Researcher: The target is a thioredoxin domain-containing protein.

Target sequence: MIELLFFTGKTCGVCKALKPKLLEAVQGNFPKVNIRVVDVEEEVEFTGQSMVFTLPVVIIKVDGREMARFARSFAVYEVLDKLKRLGGK

Starting nanobody, numbered sequentially along its chain: EVQLLESGGGEVQPGGSLRLSCAASGFTKDFLVESWYRQAPGKQREWVSTIIDDERILYAESVKGRFTISRDNAKNTLYLQMSSLRAEDTAVYYCAKIDDENYYTYTEEEEEVYWGQGTLVTVKP

Modelled complex:
């Protein structure tokens, strides 16, 4: 099972701009990938345990194991390419 | 070579206090994110507290109000002031630091986080 975690916050303008582009692309190209949007202000413990302290961050997990992480400045195609390499469907 | 060295651990009675220090050497840049983690025997590493870019401070709920994270930029040292210690605080405490260049930029490799060797805190039953 592949899960994509998207860490965002209420005051993150880059996150707001990125979110629709990223989610649409991932859902369209990898409909079987589970997407979880994490609000870092609401899920402080999970955010700290995940070592997420800036925004935006994407973490890709396979069977609960972190396989990739993208932070701050990254392109949607980099995330899609990584999902393809990990066998995303 | 980048190295982090924790100190200040030891044995303490319940309700006691300790101050942990993490001195950094071999660095040419400031760290963006500095954290304390702990690991009790047989358990997974647990997040304790983080200070980000000198201003934003976060604590795990289990230590909030009892622990205070701070840093001394002149000495390049991170601190954790622990008060009201309980038996469940017994663990090896690690400092972890992320500089701006290494922050979340890898794809298939582990994130480059600098870890210290740890300092043991034992709170007697």
């Amino acid at each position: 099972m592949i899960e994509l975690l998207f860490f965002t916050g209420k005051t993150c303008g880059v996150c707001k701009a990125l979110k629709p582009k990223l989610l649409e692309a991932v859902q369209g190209n990898f409909p079987k990938v589970n997407i979880r949007v994490v609000d870092v202000e609401e899920e402080v413990e999970f955010t700290g345990q995940s070592m997420v302290f800036t925004l935006p961050v994407v973490i890709i997990k396979v069977d609960g194991r972190e396989m990739a992480r993208f932070a701050r400045s990254f392109a949607v195609y980099e995330v899609l390419d990584k999902l393809k390499r990990l066998g995303g469907k | 070579e980048v190295q982090l060295l924790e100190s200040g651990g030891g044995e303490v009675q319940p309700g006691g206090s300790l101050r942990l220090s993490c001195a950094a050497s071999g660095f040419t840049k400031d760290f963006l994110v500095e954290s304390w983690y702990r690991q009790a025997p047989g358990k997974q590493r647990e997040w304790v507290s983080t200070i980000i870019d000198d201003e934003r401070i976060l604590y795990a709920e289990s230590v909030k109000g009892r622990f205070t994270i701070s840093r001394d930029n002149a000495k390049n040292t991170l601190y954790l002031q622990m008060s009201s210690l309980r038996a469940e605080d017994t663990a090896v405490y690690y400092c972890a630091k992320i500089d701006d260049e290494n922050y979340y930029t890898y794809t298939e490799e582990e994130e480059e986080v600098y870890w210290g060797q740890g300092t043991l805190v034992t709170v007697k039953p």

Modeller: All structures and binding effects here are computed, not measured.

Researcher: Is binding impaired by I52L+Y103F+Y106N+E108D?

Modeller: No, it's predicted to be preserved. Binder Leu52 rests against target Phe53 as isoleucine did, while Phe103 keeps target Thr54 and trades Arg72 for Ala71. The binder's shorter Asp108 gives up the salt bridge to target Lys82, which seems dispensable here. The starting design remains the current lead.

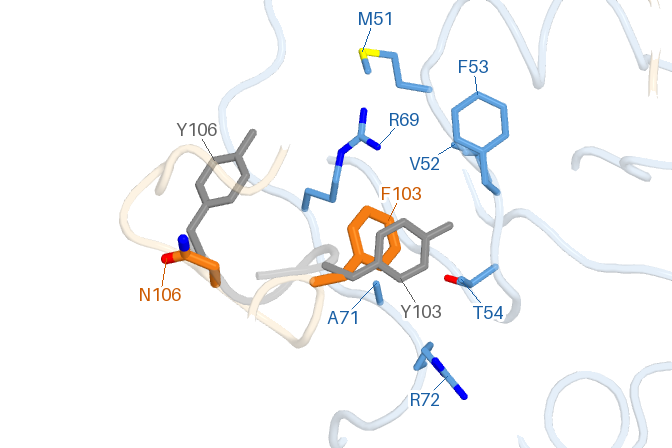
Y103F and Y106N near target Thr54, Arg69, Ala71 and Arg72, with old side chains gray, new ones orange and target residues blue. These views use one predicted model apiece and draw its polar contacts as dashes; the text follows the consensus of the predictions, so the two can differ.

Researcher: Is binding gained or reduced with V33I+I52L+E111D?

Modeller: Neither; predicted binding is about unchanged. Binder Ile33 and Leu52 both stay against target Phe53, suggesting that its ring accepts similar aliphatic partners. Binder Asp111 lets go of target Arg69, while Tyr104 picks up target Arg72. Nothing is carried forward.

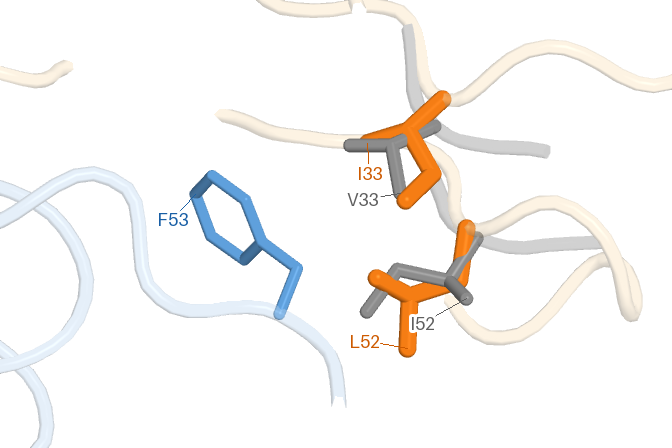
V33I and I52L beside target Phe53.

Researcher: Does I52L+T107V+E111K disrupt association with the target?

Modeller: No, modelled association is essentially unaffected. Binder Leu52 still meets target Phe53, and Val107 now leans on target Lys82. Binder Lys111 brings a positive charge close to target Arg69, possibly offsetting the added packing. The current lead stands.

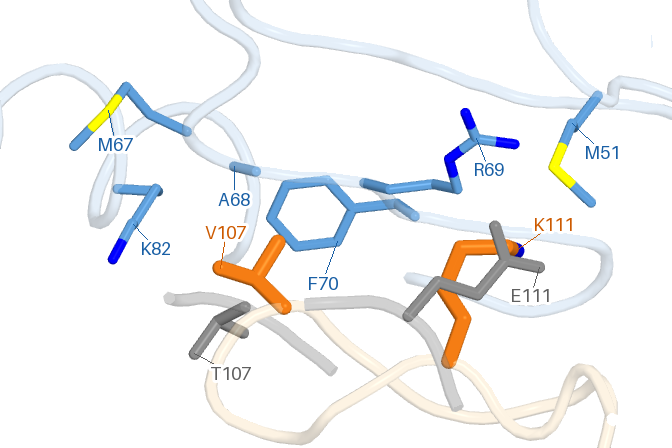
T107V and E111K with target Arg69 and Lys82.

Researcher: Would L32D+S35R+D100F+Y103M make binding worse or better?

Modeller: Far worse, by prediction, so it's dropped. The variant cannot be placed reliably on the target, leaving no new contacts to interpret. Binder Leu32 and Ser35 lay at the edge of target Thr54 and Phe53, where charges may fit poorly, and Tyr103 lay against target Thr54 and Arg72.

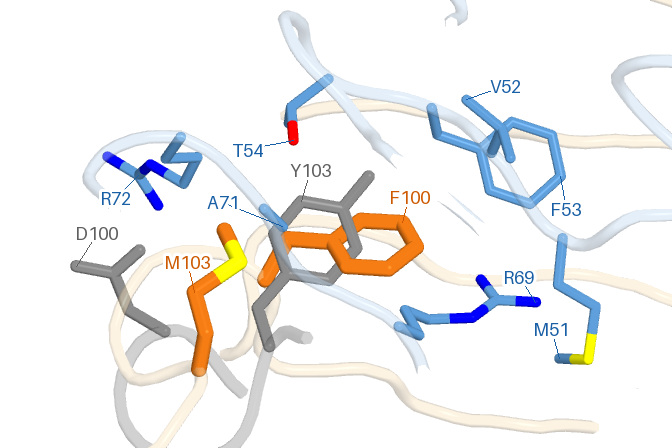
Y103M and D100F laid onto the earlier design's pose, near target Phe53, Thr54 and Arg72.

Researcher: Label I98Y+Y106K+E111K as gain, loss or neutral for binding.

Modeller: Neutral, as modelled. Binder Tyr98 only grazes target Met51. Neither new lysine holds target Arg69, plausibly because like charges repel, and binder Tyr103 slips off target Arg72. Those contacts seem to matter little here, and the starting design stays.

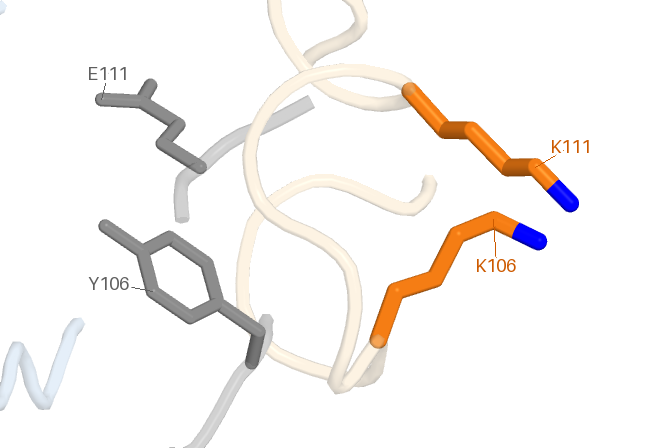
Y106K and E111K, with the old binder laid onto the new pose.

Researcher: Describe the change in predicted affinity from N102L+T105G+Y106E.

Modeller: Predicted affinity rises sharply, making this the current lead. Binder Tyr106 only brushed target Arg69, whereas Glu106 lies against target Phe70 and forms a salt bridge with Lys82. Binder Gly105, replacing an unengaged threonine, makes a backbone-to-backbone hydrogen bond with target Ala71. Glycine's flexibility may let this binder loop, CDR3, settle along the target's strand. Binder Leu102 makes no lasting contact, though the trial doesn't separate the three mutations.

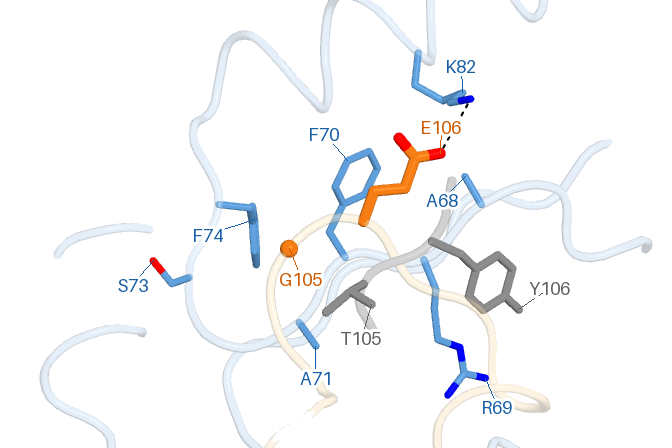
Y106E and T105G with target Phe70, Ala71 and Lys82.

Researcher: Is binding impaired by V33A+D100P+Y104G+V113L?

Modeller: Yes, severely in the prediction, so the current lead holds. Binder Pro100 loses aspartate's backbone hydrogen bond to target Arg72. Gly104 removes a binder side chain that hydrogen-bonded to that arginine and covered both it and target Ser73. Binder Ala33 and Leu113 both touch target Phe53, so the loosened grip around Arg72 is the likelier cause.

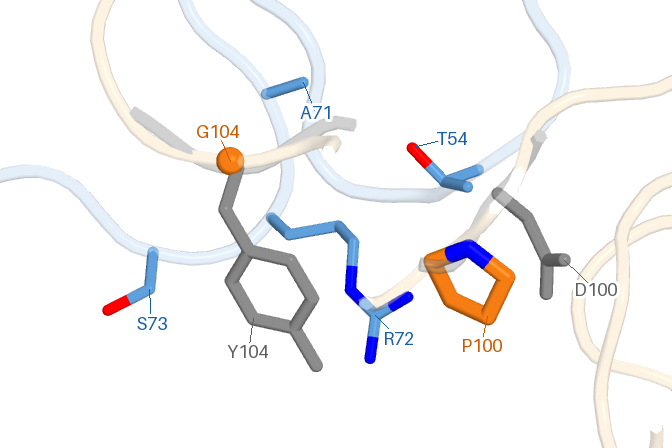
Y104G and D100P near target Arg72 and Ser73.

Researcher: Is binding gained or reduced with Y103L+Y104S+E106G?

Modeller: Predicted binding is greatly reduced. Binder Leu103 loses tyrosine's contacts with target Met51, Thr54, Arg69 and Ala71. Binder Ser104 only skims target Ser73, and Gly106 abandons target Phe70 and Lys82. Backbone pairing with target Arg69 and Ala71 also disappears, suggesting that side chains help hold the loop in register. The variant is set aside.

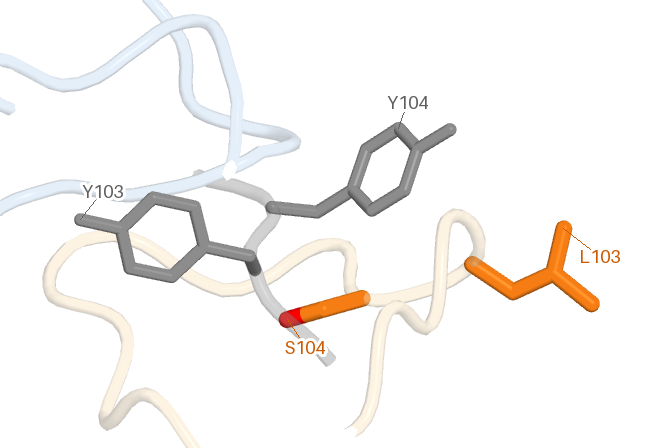
Y103L and Y104S, with the old binder superimposed on the new pose.

Researcher: Does I98F+D100T+Y104S+T107V disrupt association?

Modeller: No, association is predicted to be promoted, and all four mutations enter the current lead. Binder Phe98 spans target Met51 and Phe53, where isoleucine reached only Phe53. Binder Thr100 and Val107 keep their backbone hydrogen bonds while adding packing on target Thr54 and Arg69, respectively. Binder Ser104 stays against target Arg72, trading tyrosine's hydrogen bond to it for one to the backbone of target Ser73. Broader packing may explain the gain, and Y104S evidently isn't harmful in every setting.

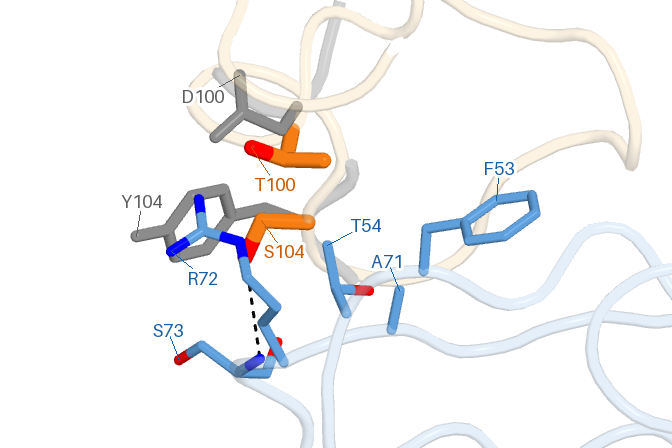
Y104S and D100T with target Thr54, Arg72 and Ser73.

Researcher: Would T100W+E106I+V107Q+E110M make binding worse or better?

Modeller: Much worse, as computed, so it isn't kept. Binder Ile106 still touches target Phe70 but cannot form the salt bridge to Lys82, and bulky Trp100 loses the backbone hydrogen bond to target Arg72. Binder Gln107 keeps valine's contacts, Met110 adds target Arg69, and binder Glu108 takes over the lysine. Apparently these don't make up for the lost polar contacts.

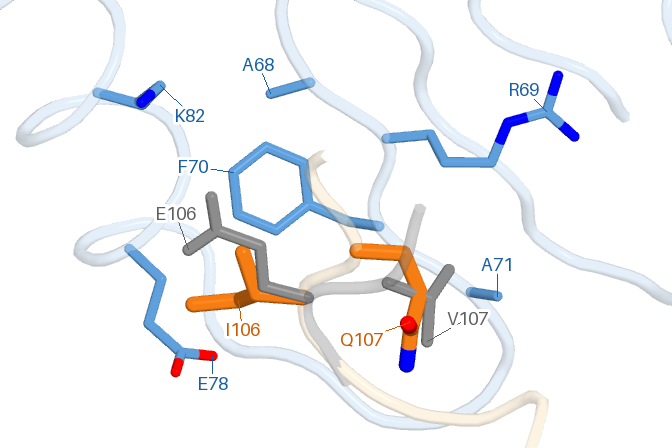
E106I and V107Q near target Arg69, Phe70 and Lys82.

Researcher: Is T50S+Y103F+V107Q+E110R a gain, a loss or neutral?

Modeller: A large predicted loss, leaving the current lead in place. Binder Ser50 still meets target Phe53, but Phe103, lacking the hydroxyl, loses target Arg69, Ala71 and Arg72. Binder Gln107 keeps only its backbone bond to target Arg69, and Arg110 leaves target Met51 to put a positive charge beside that arginine. Y103F was tolerated in the first trial, so any need for the hydroxyl seems to depend on the surrounding loop.

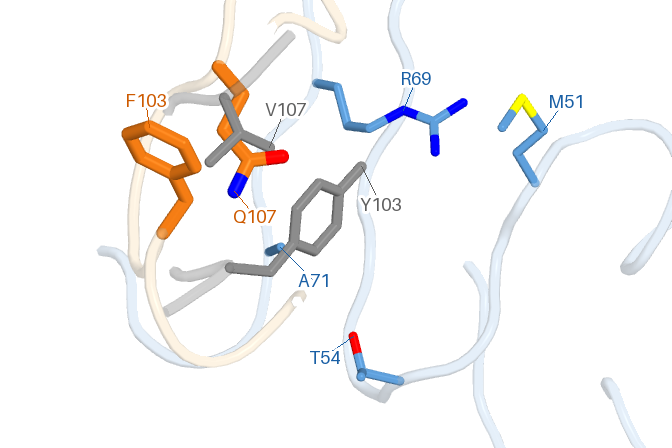
Y103F and V107Q with target Met51, Arg69 and Ala71.

Researcher: How does predicted affinity change with F98L+E101Y+Y103W?

Modeller: Predicted affinity falls steeply. The binder's smaller Leu98 retains target Phe53 but not Met51. Binder Tyr101 loses glutamate's backbone hydrogen bond to target Arg72, and Trp103 keeps target Ala71 and Arg72 but no longer bonds to Arg69. Any of these losses could contribute, and none of the mutations is retained.

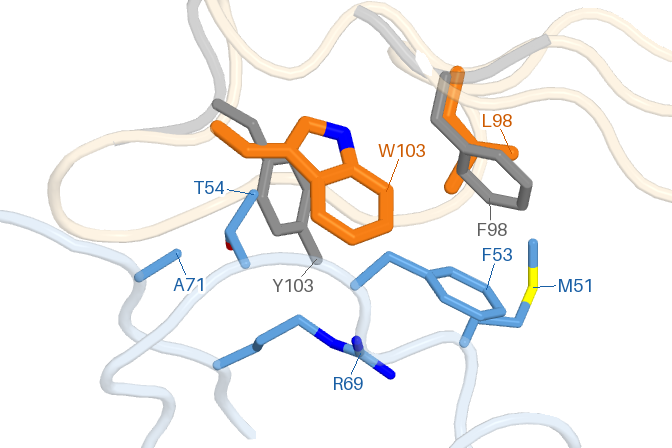
Y103W and F98L near target Met51, Phe53 and Arg69.

Researcher: Is binding impaired by L32A+I52L+I57L?

Modeller: Yes, it's predicted to be impaired, so the current lead stays. None of these binder positions holds the target steadily before or after, so their contacts don't explain it. The effect may be indirect, since binder Ser104 comes off target Arg72 and Glu109 loses its salt bridge to target Arg69.

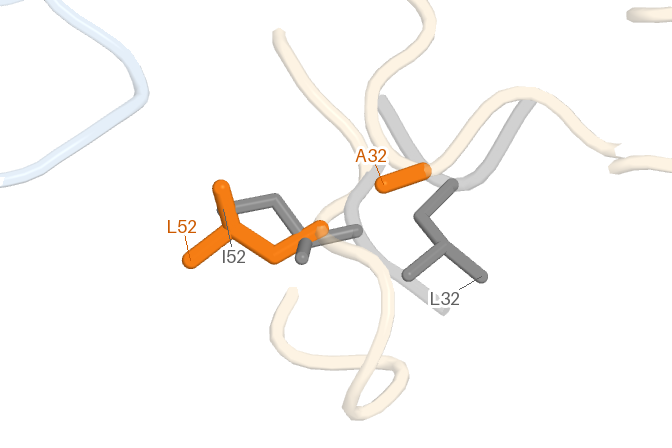
I52L and L32A on the binder.

Researcher: Is binding gained or reduced with T100E+E101Y+S104Y+E106Y?

Modeller: Heavily reduced, in the model, and the variant is discarded. Binder Glu100 and Tyr101 lose the backbone hydrogen bonds to target Arg72, Tyr104 disengages, and Tyr106 gives up target Phe70 and Lys82. Tyrosine fitted binder position 104 earlier, so the trouble may lie with the other mutations or their combined bulk.

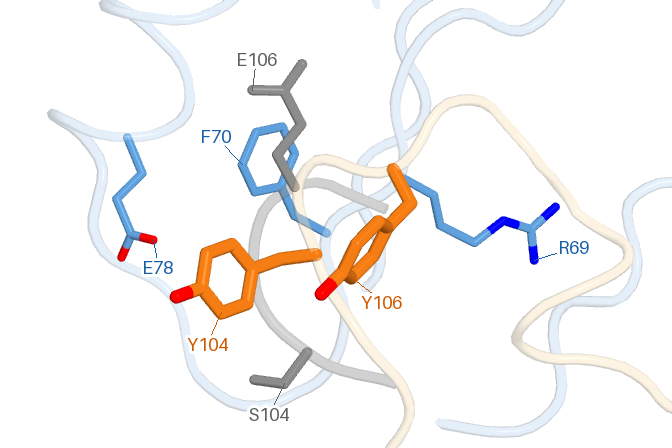
E106Y and S104Y with target Arg69, Phe70 and Glu78, the old binder laid onto the new pose.

Researcher: Does V107G+E109D+E110S disrupt association?

Modeller: Yes, modelled association is badly disrupted, and the binder shifts position. Binder Val107 paired with the backbone of target Arg69, Glu109 formed a salt bridge with that arginine, and both glutamates lay against target Met51. None of the smaller replacements holds a contact, suggesting that reach matters, since Asp109 keeps the charge. The current lead is unchanged.

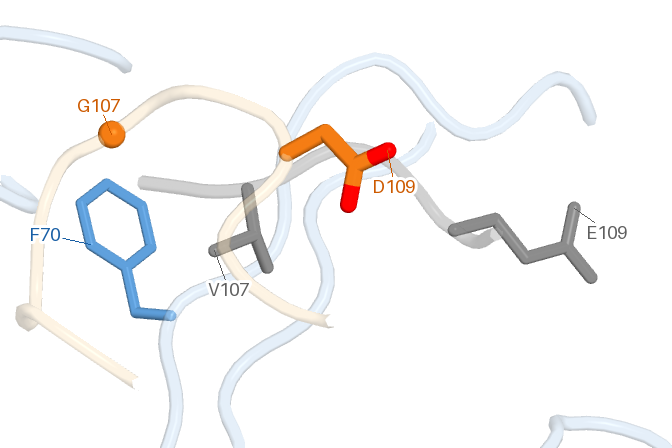
E109D and V107G with target Phe70, the old binder laid onto the new pose.

Researcher: Would V33I+E101A+G105P+E109L make binding worse or better?

Modeller: It's expected to be far worse and isn't adopted. Binder Pro105 touches target Phe70 but loses glycine's backbone bonds to Ala71 and Ser73, consistent with proline's rigidity and missing amide hydrogen. Binder Leu109 preserves packing without the salt bridge to target Arg69, and Ala101 releases target Arg72. Binder Ile33 still meets target Phe53.

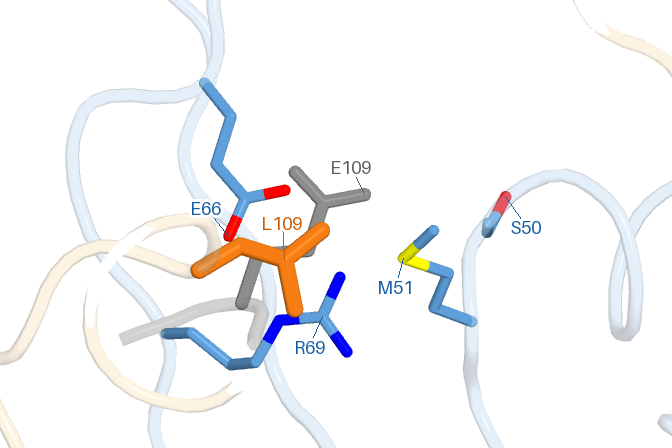
E109L near target Met51, Glu66 and Arg69.

Researcher: Label T50F+E106Y+V107Q+E110Y as gain, loss or neutral.

Modeller: A large computed loss, so nothing carries over. The contacts explain it only partly: binder Phe50 adds target Gly48, Gln107 keeps its contacts, and Tyr106 lies across target Ala68, Phe70 and Lys82. However, a hydrogen bond replaces the salt bridge to that lysine, and binder Tyr110 moves from target Met51 to Arg69. Either change could be costly.

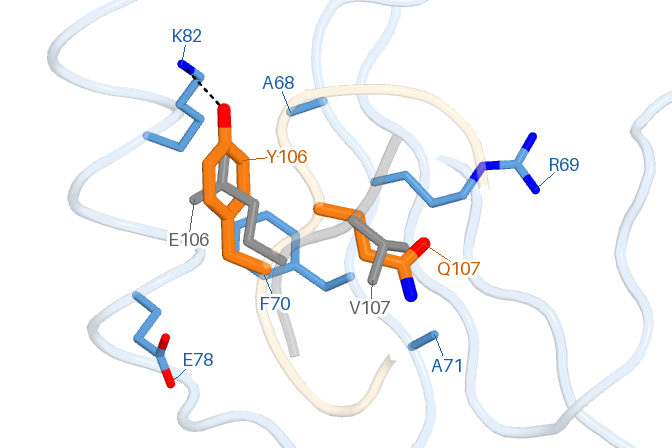
E106Y and V107Q with target Ala68, Arg69, Phe70 and Lys82.

Researcher: Describe the change in predicted affinity from S35T+E101D+L102W.

Modeller: Predicted affinity falls, and the current lead stands. Binder Thr35 grazes target Phe53 as serine did. Binder Asp101 loses the backbone hydrogen bond to target Arg72, and Trp102 loses leucine's faint contact there. Neighbouring Tyr103 also stops bonding to target Arg69, suggesting a disturbed loop.

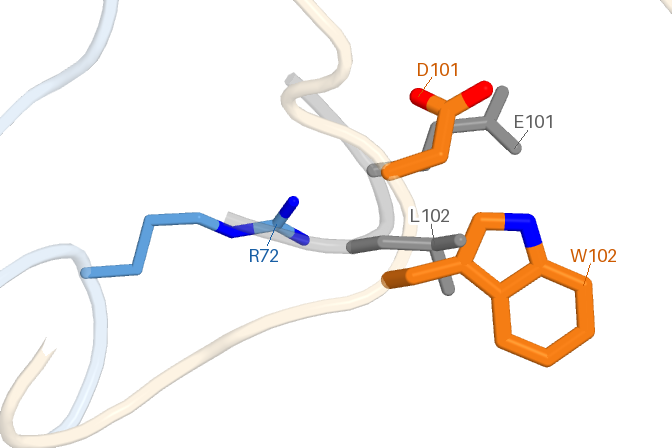
E101D and L102W beside target Arg72.

Researcher: Which design is best overall?

Modeller: The one combining N102L+T105G+Y106E with I98F+D100T+Y104S+T107V, all in CDR3. It's predicted to bind far better than the start, with a confidently modelled interface.

Final sequence: EVQLLESGGGEVQPGGSLRLSCAASGFTKDFLVESWYRQAPGKQREWVSTIIDDERILYAESVKGRFTISRDNAKNTLYLQMSSLRAEDTAVYYCAKFDTELYSGEVEEEEEVYWGQGTLVTVKP

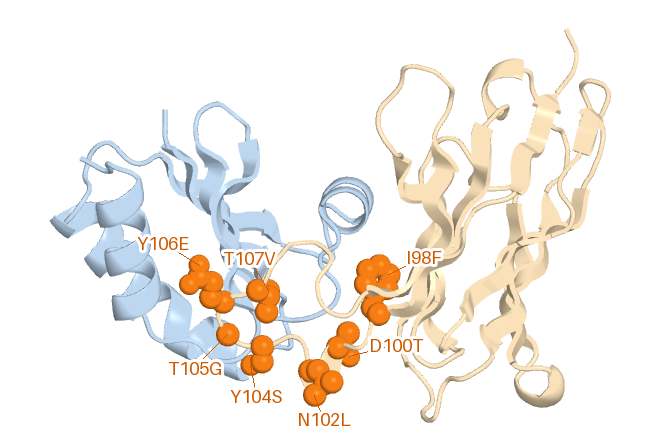
The whole final complex, with the target pale blue, the binder pale orange and side chains that differ from the start as orange spheres.

Researcher: What does this target want from a binder?

Modeller: The predictions favor hydrophobic cover for target Met51 and Phe53, supplied by binder Val33, Tyr37, Thr50, Val113 and Trp115, with aromatic Phe98 spanning both. Binder Trp47 sits against the target helix around Val44 and Gly48, though no trial tests it.

They also favor a CDR3 that hydrogen-bonds along target Arg69 to Ser73. In the binder, that means flexible Gly105 and compact Val107 for backbone pairing, Tyr103 bonding to target Arg69, and Thr100, Glu101 and Ser104 around target Arg72. Glutamates at binder positions 106 and 109 supply both reach and charge for target Lys82 and Arg69, respectively.

Because the mutations come in groups, these individual preferences are inferences. With that caution, the predictions argue against removing either glutamate, replacing Tyr103 once the loop is paired, putting proline at 105, or crowding the loop with bulky side chains at the expense of its hydrogen bonds and salt bridges.